Side-chain replacements in a minibinder for 5-carboxymethyl-2-hydroxymuconate isomerase

Target, the Paraburkholderia isomerase or a domain of it: MPHIVFEATKAMANAVDFPALLRTIHDRFHERGYAPVAAIRSRVVVLDAALSGMDADEQFVIAAMRTTVARQPEMEEAMAQAIHDALCAAIAESGYAGPWQCGVFREYVPVERYIKSSGGRPQDLPA

Starting binder, 89 residues: SYAERLRRELEELVARLNPRVERARQALQQAQQAGDQQAEQEARARVDAILALLLKIYFVLDMLEDGDKEAPESHEKVYAEVVDYLRNN

Structure prediction before any mutation:
Amino acid sequence: MPHIVFEATKAMANAVDFPALLRTIHDRFHERGYAPVAAIRSRVVVLDAALSGMDADEQFVIAAMRTTVARQPEMEEAMAQAIHDALCAAIAESGYAGPWQCGVFREYVPVERYIKSSGGRPQDLPA
Amino acid sequence: SYAERLRRELEELVARLNPRVERARQALQQAQQAGDQQAEQEARARVDAILALLLKIYFVLDMLEDGDKEAPESHEKVYAEVVDYLRNN
């Protein structure tokens, strides 16, 4: 189950259409066979305080992709690259003119270290 | 449960496919170093075929983790496809 967390400086969160970016990533993952849309959890955390080195003007967006299925390295790389390319395209489309950086981390957590529950849908009810 | 049993079986298939893709990658590297275009094409096709099967397995594993209620036939079809590949390769 892929989890994708963006941590964005306020300027990046205001400039970039993150809701559209999240939808694009979910659609791309499904289209490319990486994961079903229903299994993807994505979100943006807007940072109250952030500093890039000692540059107060430099903005950033850092993504972390956390997965519970151990994949071949090139598949994890392809998934992370898809997130990176979509993020870069969204920043370009925003027209943000200031200095910025972005990156994507890959994190693997075995499924046995992930407790999940569901509720509120008819299929989640006990038999 | 059915989902837990299917997950374990699919993970076992991944464990069987992983060394095969590694051997195919080694053959690809050797063909590239030798400049052997035919051997390179054949090794690349083997890598791609195994990765395509692995992608299908990973997709089902994530679906089962989400608590998917789809018909078991679609998941068992992926299992049968991989088993057939292993028998013929």
């Amino acid at each position: 189950m892929p989890h994708i967390v963006f941590e964005a400086t306020k300027a990046m969160a205001n400039a970039v259409d993150f809701p559209a970016l999240l939808r694009t990533i979910h659609d791309r993952f499904h289209e490319r066979g990486y994961a079903p849309v229903a299994a993807i959890r994505s979100r943006v955390v807007v940072l109250d305080a952030a500093l890039s080195g000692m540059d107060a003007d430099e903005q950033f967006v850092i993504a972390a992709m956390r997965t519970t299925v151990a994949r071949q390295p090139e598949m994890e790389e392809a998934m992370a690259q898809a997130i990176h390319d979509a993020l870069c395209a969204a920043i370009a489309e925003s027209g943000y003119a200031g200095p910025w950086q972005c990156g994507v981390f890959r994190e693997y957590v075995p499924v046995e270290r992930y407790i999940k529950s569901s509720g509120g849908r008819p299929q989640d009810l006990p038999a | 449960s059915y989902a837990e049993r299917l997950r374990r079986e699919l993970e076992e298939l991944v464990a069987r496919l992983n060394p095969r893709v590694e051997r195919a990658r080694q053959a690809l590297q050797q063909a590239q170093q030798a400049g052997d275009q035919q051997a390179e094409q054949e090794a690349r096709a083997r890598v791609d075929a195994i990765l395509a099967l692995l992608l299908k397995i990973y997709f089902v594993l994530d679906m089962l983790e989400d608590g998917d209620k789809e018909a078991p036939e679609s998941h068992e079809k992926v299992y049968a496809e991989v088993v057939d590949y292993l028998r013929n390769n």

The site consists largely of target loops. The binder's second helix lies across target Gly33 to Pro36, Thr68 to Met75 and the N-terminal Met1, while its first helix reaches target Gln72 and Glu74. All structures and changes in binding described here are computed, and none has been checked by measurement. Every replacement is made in the binder.

In the first round, introducing glutamate in place of Asp62 is predicted to raise binding. Both acids on the second helix form a salt bridge with target Arg71, hydrogen-bond to the Met1 backbone and contact Pro36. Glutamate also reaches target Pro2, Ala35 and Val69, so its extra methylene probably fills the space better while preserving the charge pair. This variant becomes the best design so far.

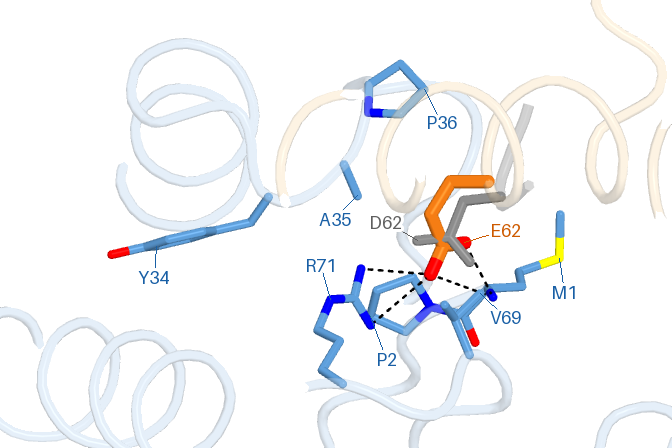
Glutamate (orange) in place of Asp62 (gray), with target residues in blue, including Met1, Pro36 and Arg71. The close-ups each come from a single predicted structure, whose polar contacts are dashed; the text counts only contacts that most of the models share.

Threonine in place of Ala49 appears inconsequential for predicted binding. Neither side chain makes lasting contact with the target, which presumably explains the tolerance. Alanine stays.

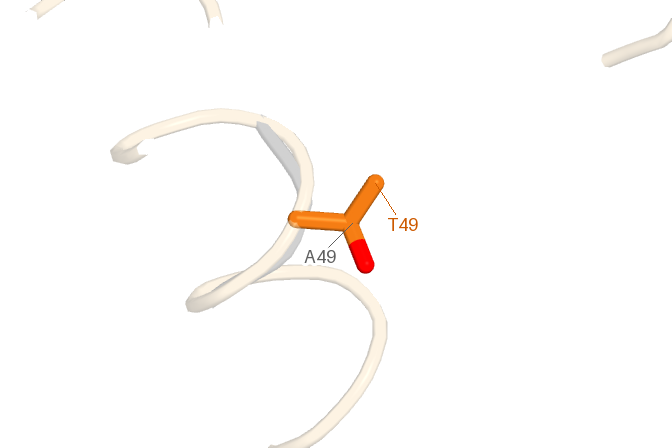
Threonine in place of Ala49, with no target residue near enough to draw.

Given asparagine in place of both Leu51 and Leu55, the variant is expected to fall far short of the best design so far. Leu51 rests against target Gln72, Glu74 and Met75, and Leu55 against Gly33, Tyr34 and Met75. Asn51 offers only a hydrogen bond to target Glu74, and Asn55 retains only Met75. Polar amides seem a poor cover for this greasy patch, although their separate effects are unknown. Both leucines stay.

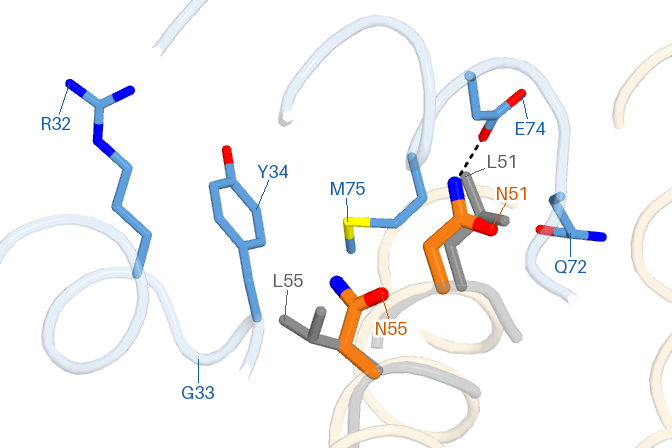
Asparagine in place of Leu51 and Leu55, near target Tyr34, Glu74 and Met75.

Introducing lysine in place of Glu65 is predicted to lower binding sharply. The glutamate hydrogen-bonds to target Thr68 and the Met1 backbone and lies against Val111, whereas lysine merely grazes Lys116. Lysine cannot accept hydrogen bonds, and its charge may be unwelcome near the target's amino terminus. Glu65 stays.

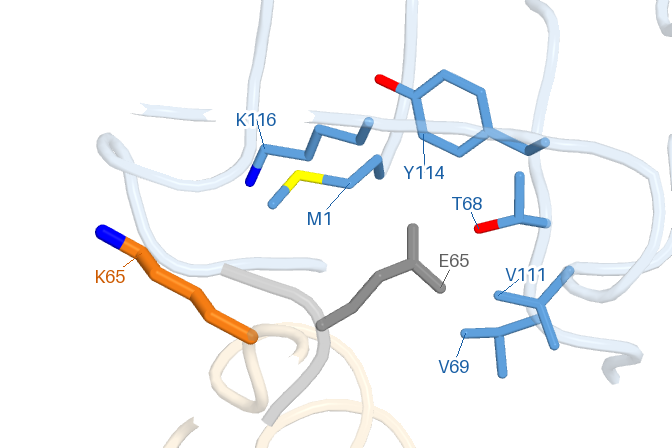
Lysine in place of Glu65, near target Met1, Thr68 and Lys116.

Threonine in place of Leu54, together with phenylalanine in place of Glu65, appears highly detrimental to predicted binding. No reliable bound arrangement emerges, so new contacts cannot be described. The pair removes a leucine that touches target Gln72 and an acid that bonds to Met1 and Thr68, and this round cannot apportion the loss. Neither is kept.

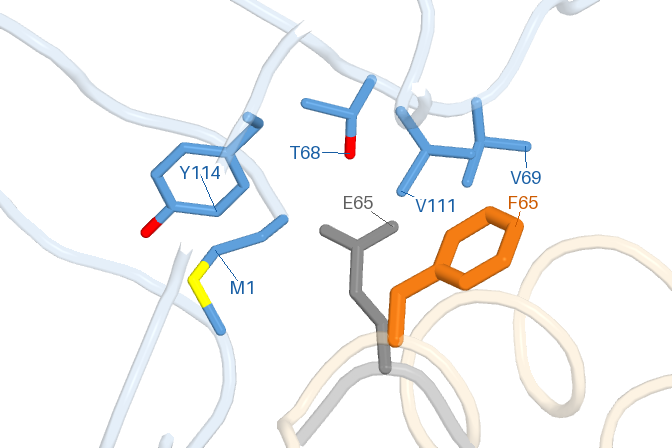
Phenylalanine in place of Glu65, near target Met1, Thr68 and Val111.

Given lysine in place of Arg7 and serine in place of Phe59, the variant is expected to bind far less well than the best design so far. Either basic residue only brushes target Val111. Phe59, however, covers target Gly33, Ala35 and Pro36, a surface that serine hardly reaches. Loss of the ring is the likelier cause, though it is not tested alone. Both replacements are dropped.

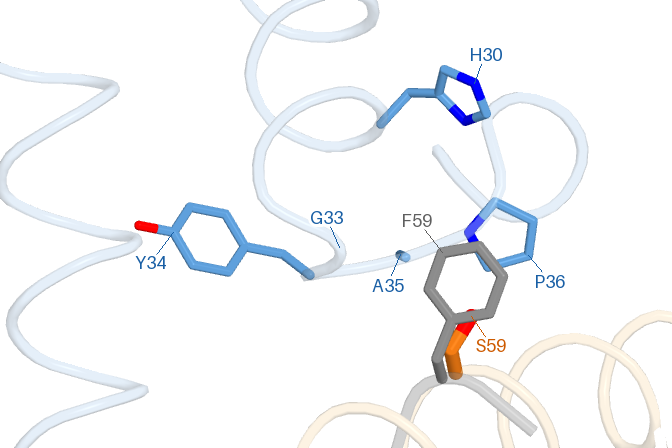
Serine in place of Phe59, near target Gly33, Ala35 and Pro36.

Introducing histidine in place of Tyr58 is predicted to leave binding about intact. Both rings sit against target Val69, Arg71 and Met75, and histidine trades tyrosine's hydrogen bond to the Gln72 backbone for one to the Ala70 backbone. A flat ring with a polar group seems to serve in either form. With no clear gain, tyrosine stays.

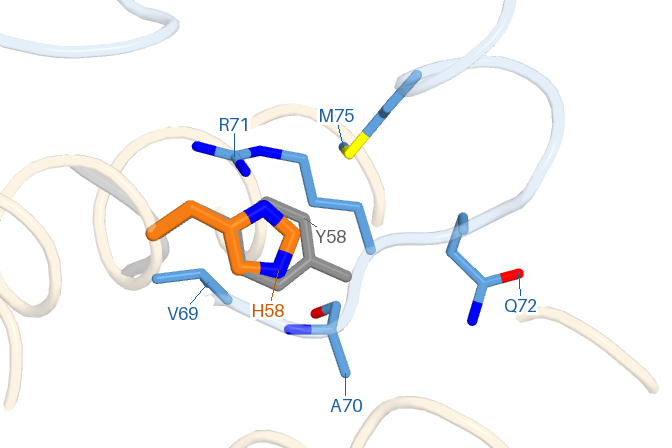
Histidine in place of Tyr58, near target Val69, Ala70, Arg71, Gln72 and Met75.

Phenylalanine in place of Leu55 appears detrimental to predicted binding. The ring keeps target Tyr34 and Met75 but loses Gly33. Neighboring contacts also shift: binder Tyr58 moves its hydrogen bond from target Gln72 to Ala70, and binder Leu61 leaves target Val69. The added bulk may unsettle the seating of the helix, and leucine is retained.

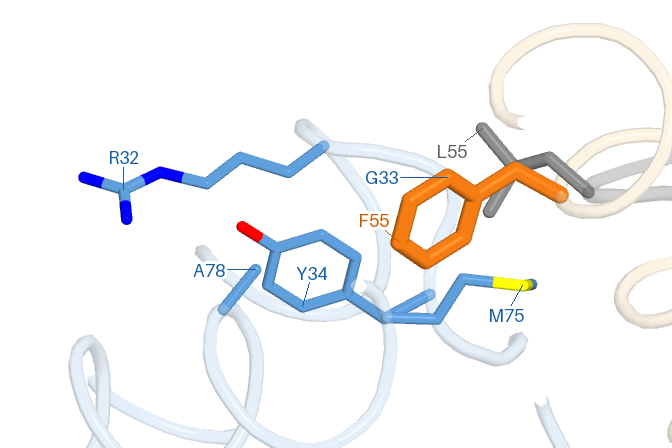
Phenylalanine in place of Leu55, near target Gly33, Tyr34 and Met75.

Given alanine in place of Glu62 and arginine in place of Glu65, the variant is expected to trail the best design so far by a wide margin. Ala62 makes only glancing contacts, and Arg65 keeps only target Val111. The bonds to target Met1, Thr68 and Arg71 disappear, as does the salt bridge from binder Asp66 to target Arg41. Dismantling this polar network plausibly explains the joint loss, and both glutamates stay.

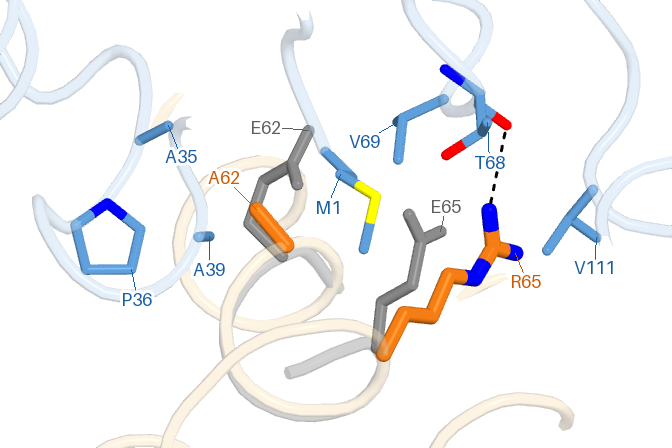
Alanine in place of Glu62 and arginine in place of Glu65, near target Met1, Pro36 and Thr68.

Introducing leucine in place of Tyr58 is predicted to weaken binding greatly. Leucine still meets target Val69, Arg71 and Met75 but forms no backbone hydrogen bond, and binder Leu51 and Leu55 both lose target Met75. Since histidine is tolerated, the position probably needs a flat ring, a hydrogen bond or both. Tyrosine remains.

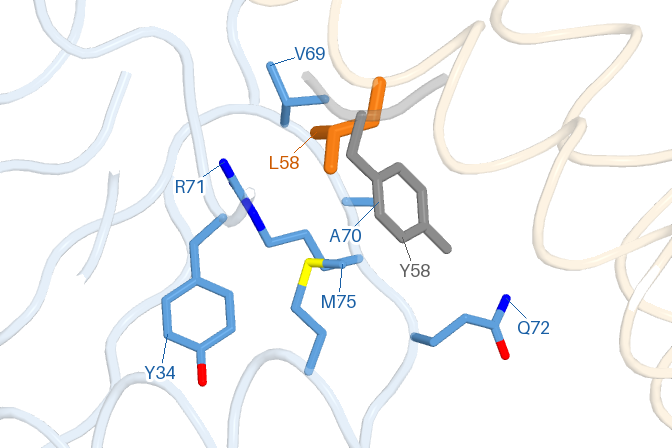
Leucine in place of Tyr58, near target Val69, Arg71, Gln72 and Met75.

Glutamine in place of Arg25, combined with phenylalanine in place of Leu54, appears unfavorable to predicted binding. On the first helix, Arg25 hydrogen-bonds to target Gln72 and pairs with Glu74, and neutral glutamine does neither. Phe54 adds target Met75 to its Gln72 contact, while binder Leu51 loses Gln72. The missing salt bridge may matter, but the ring could also contribute. Neither is adopted.

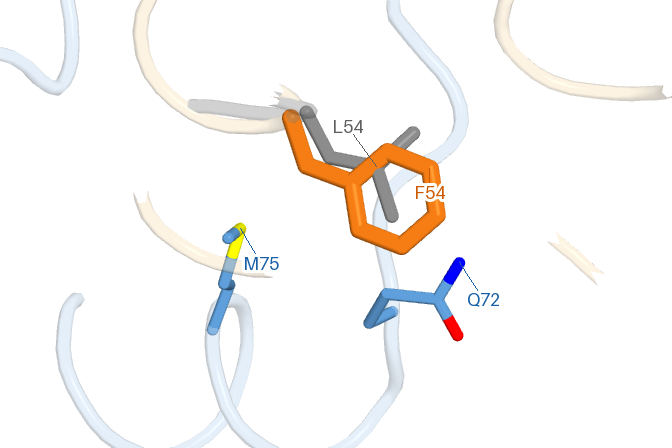
Phenylalanine in place of Leu54, near target Gln72 and Met75.

Given serine in place of Met63, the variant is expected to fall short of the best design so far. Both residues only skim target Pro36, so the contacts do not explain the result. Methionine stays.

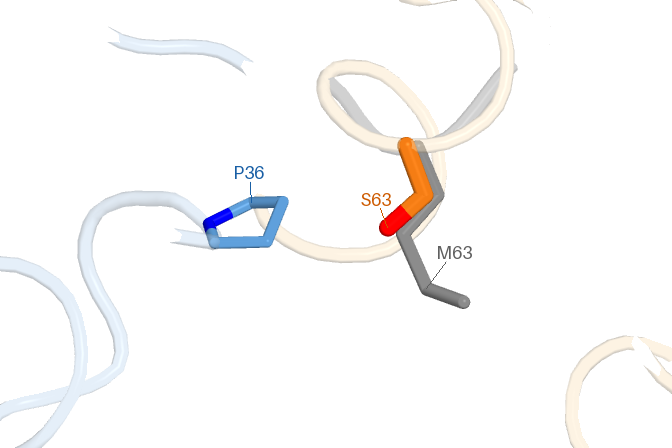
Serine in place of Met63, near target Pro36.

Introducing tyrosine in place of Leu55 and glutamate in place of Phe59 is predicted to lower binding substantially. Of their predecessors' target contacts, Tyr55 keeps only Met75 and Glu59 only Pro36, so neither covers Gly33 to Ala35. Extra bulk at one position and a charge on a nonpolar surface at the other could each be costly. Both are discarded.

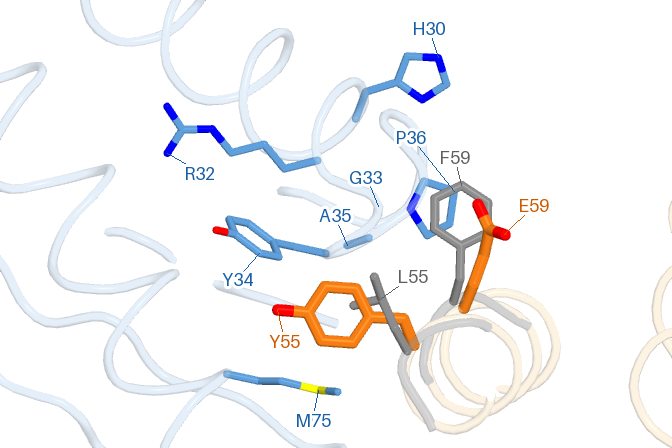
Tyrosine in place of Leu55 and glutamate in place of Phe59, near target Gly33 to Pro36 and Met75.

Isoleucine in place of Glu62 appears detrimental to predicted binding. It preserves contact with target Ala35, Pro36 and Val69 but gives up the Arg71 salt bridge and the Met1 hydrogen bond. Nonpolar contact alone seems insufficient here, and glutamate is retained.

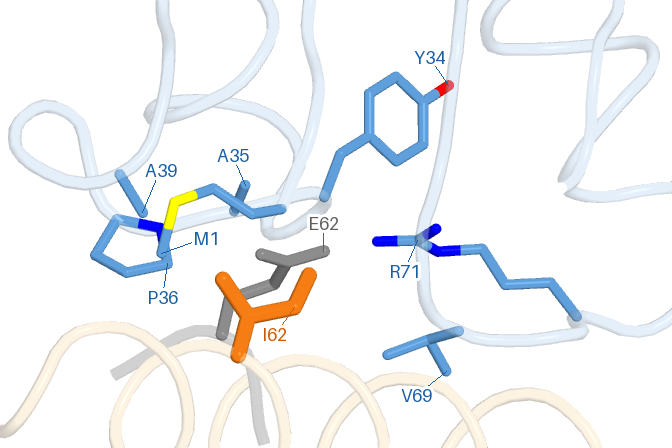
Isoleucine in place of Glu62, near target Met1, Pro36, Val69 and Arg71.

Given aspartate in place of Glu22 and lysine in place of Arg25, the variant is expected to surpass the best design so far. Lysine maintains the bonds to target Gln72 and Glu74. Asp22 lightly touches target Gln72, where Glu22 has no lasting contact, and binder Val21 now rests on Gln72 too. The shorter side chains may let the first helix settle closer, though neither can be credited alone. Both are carried forward with Glu62.

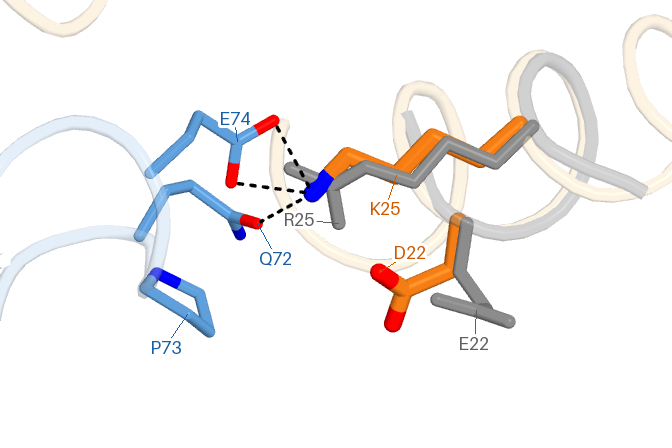
Aspartate in place of Glu22 and lysine in place of Arg25, near target Gln72, Pro73 and Glu74.

Introducing lysine in place of Glu62 is predicted to reduce binding severely, and the complex can no longer be modelled with confidence. Reversing the charge would turn the attraction to target Arg71 into repulsion, which may be why lysine fares worse than neutral isoleucine does. Glu62 stays.

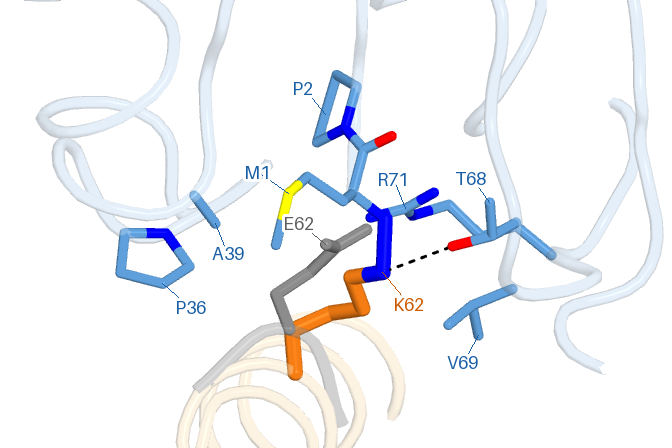
Lysine in place of Glu62, near target Met1, Pro36 and Arg71.

Phenylalanine in place of Glu65, this time alone, appears harmful to predicted binding. The ring lies against target Met1, Val111 and Tyr114, and binder Asp66 gains bonds to target Lys116, but these apparently do not repay the lost hydrogen bonds to Met1 and Thr68. Glu65 stays. The decline is milder than when Thr54 accompanies it, hinting that Leu54 also matters, although the two rounds start from different designs.

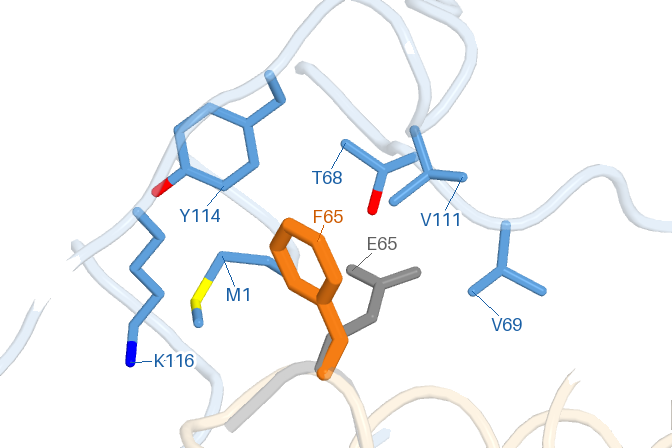
Phenylalanine in place of Glu65, near target Met1, Val111, Tyr114 and Lys116.

The best design overall carries Asp22, Lys25 and Glu62. Its interface is modelled with confidence, and it is predicted to bind far better than the starting design.

Final binder: SYAERLRRELEELVARLNPRVDRAKQALQQAQQAGDQQAEQEARARVDAILALLLKIYFVLEMLEDGDKEAPESHEKVYAEVVDYLRNN

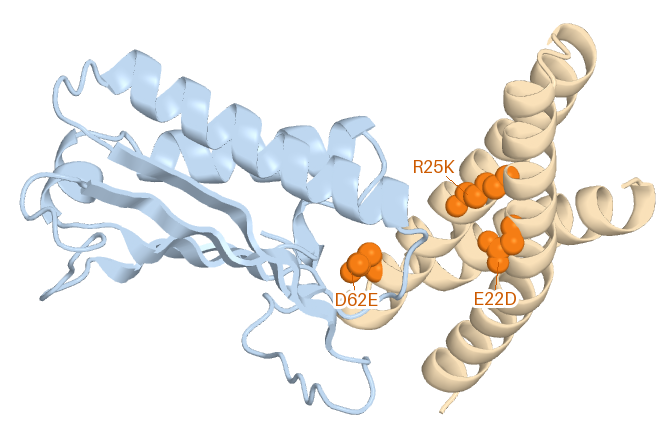
The final complex, with the target pale blue, the binder pale orange and side chains that differ from the start as orange spheres.

The predictions favor a binder helix that is acidic at one end of the site and largely nonpolar at the other. Glutamate at binder position 62 pairs with target Arg71 and bonds to Met1, Glu65 bonds to target Met1 and Thr68, and Asp66, never varied, pairs with target Arg41. Binder Leu51, Leu55 and Phe59 cover target Met75 and the Gly33 to Pro36 loop, while position 58 suits a hydrogen-bonding ring, tyrosine or histidine. On the first helix, the favored combination is Asp22 with Lys25, the latter facing target Gln72 and Glu74. The predictions argue against basic or purely nonpolar residues at 62 and 65, a bulky ring at 55, leucine at 58 and serine at 63, and, on the weaker evidence of paired replacements, against polar side chains at 51, 55 and 59.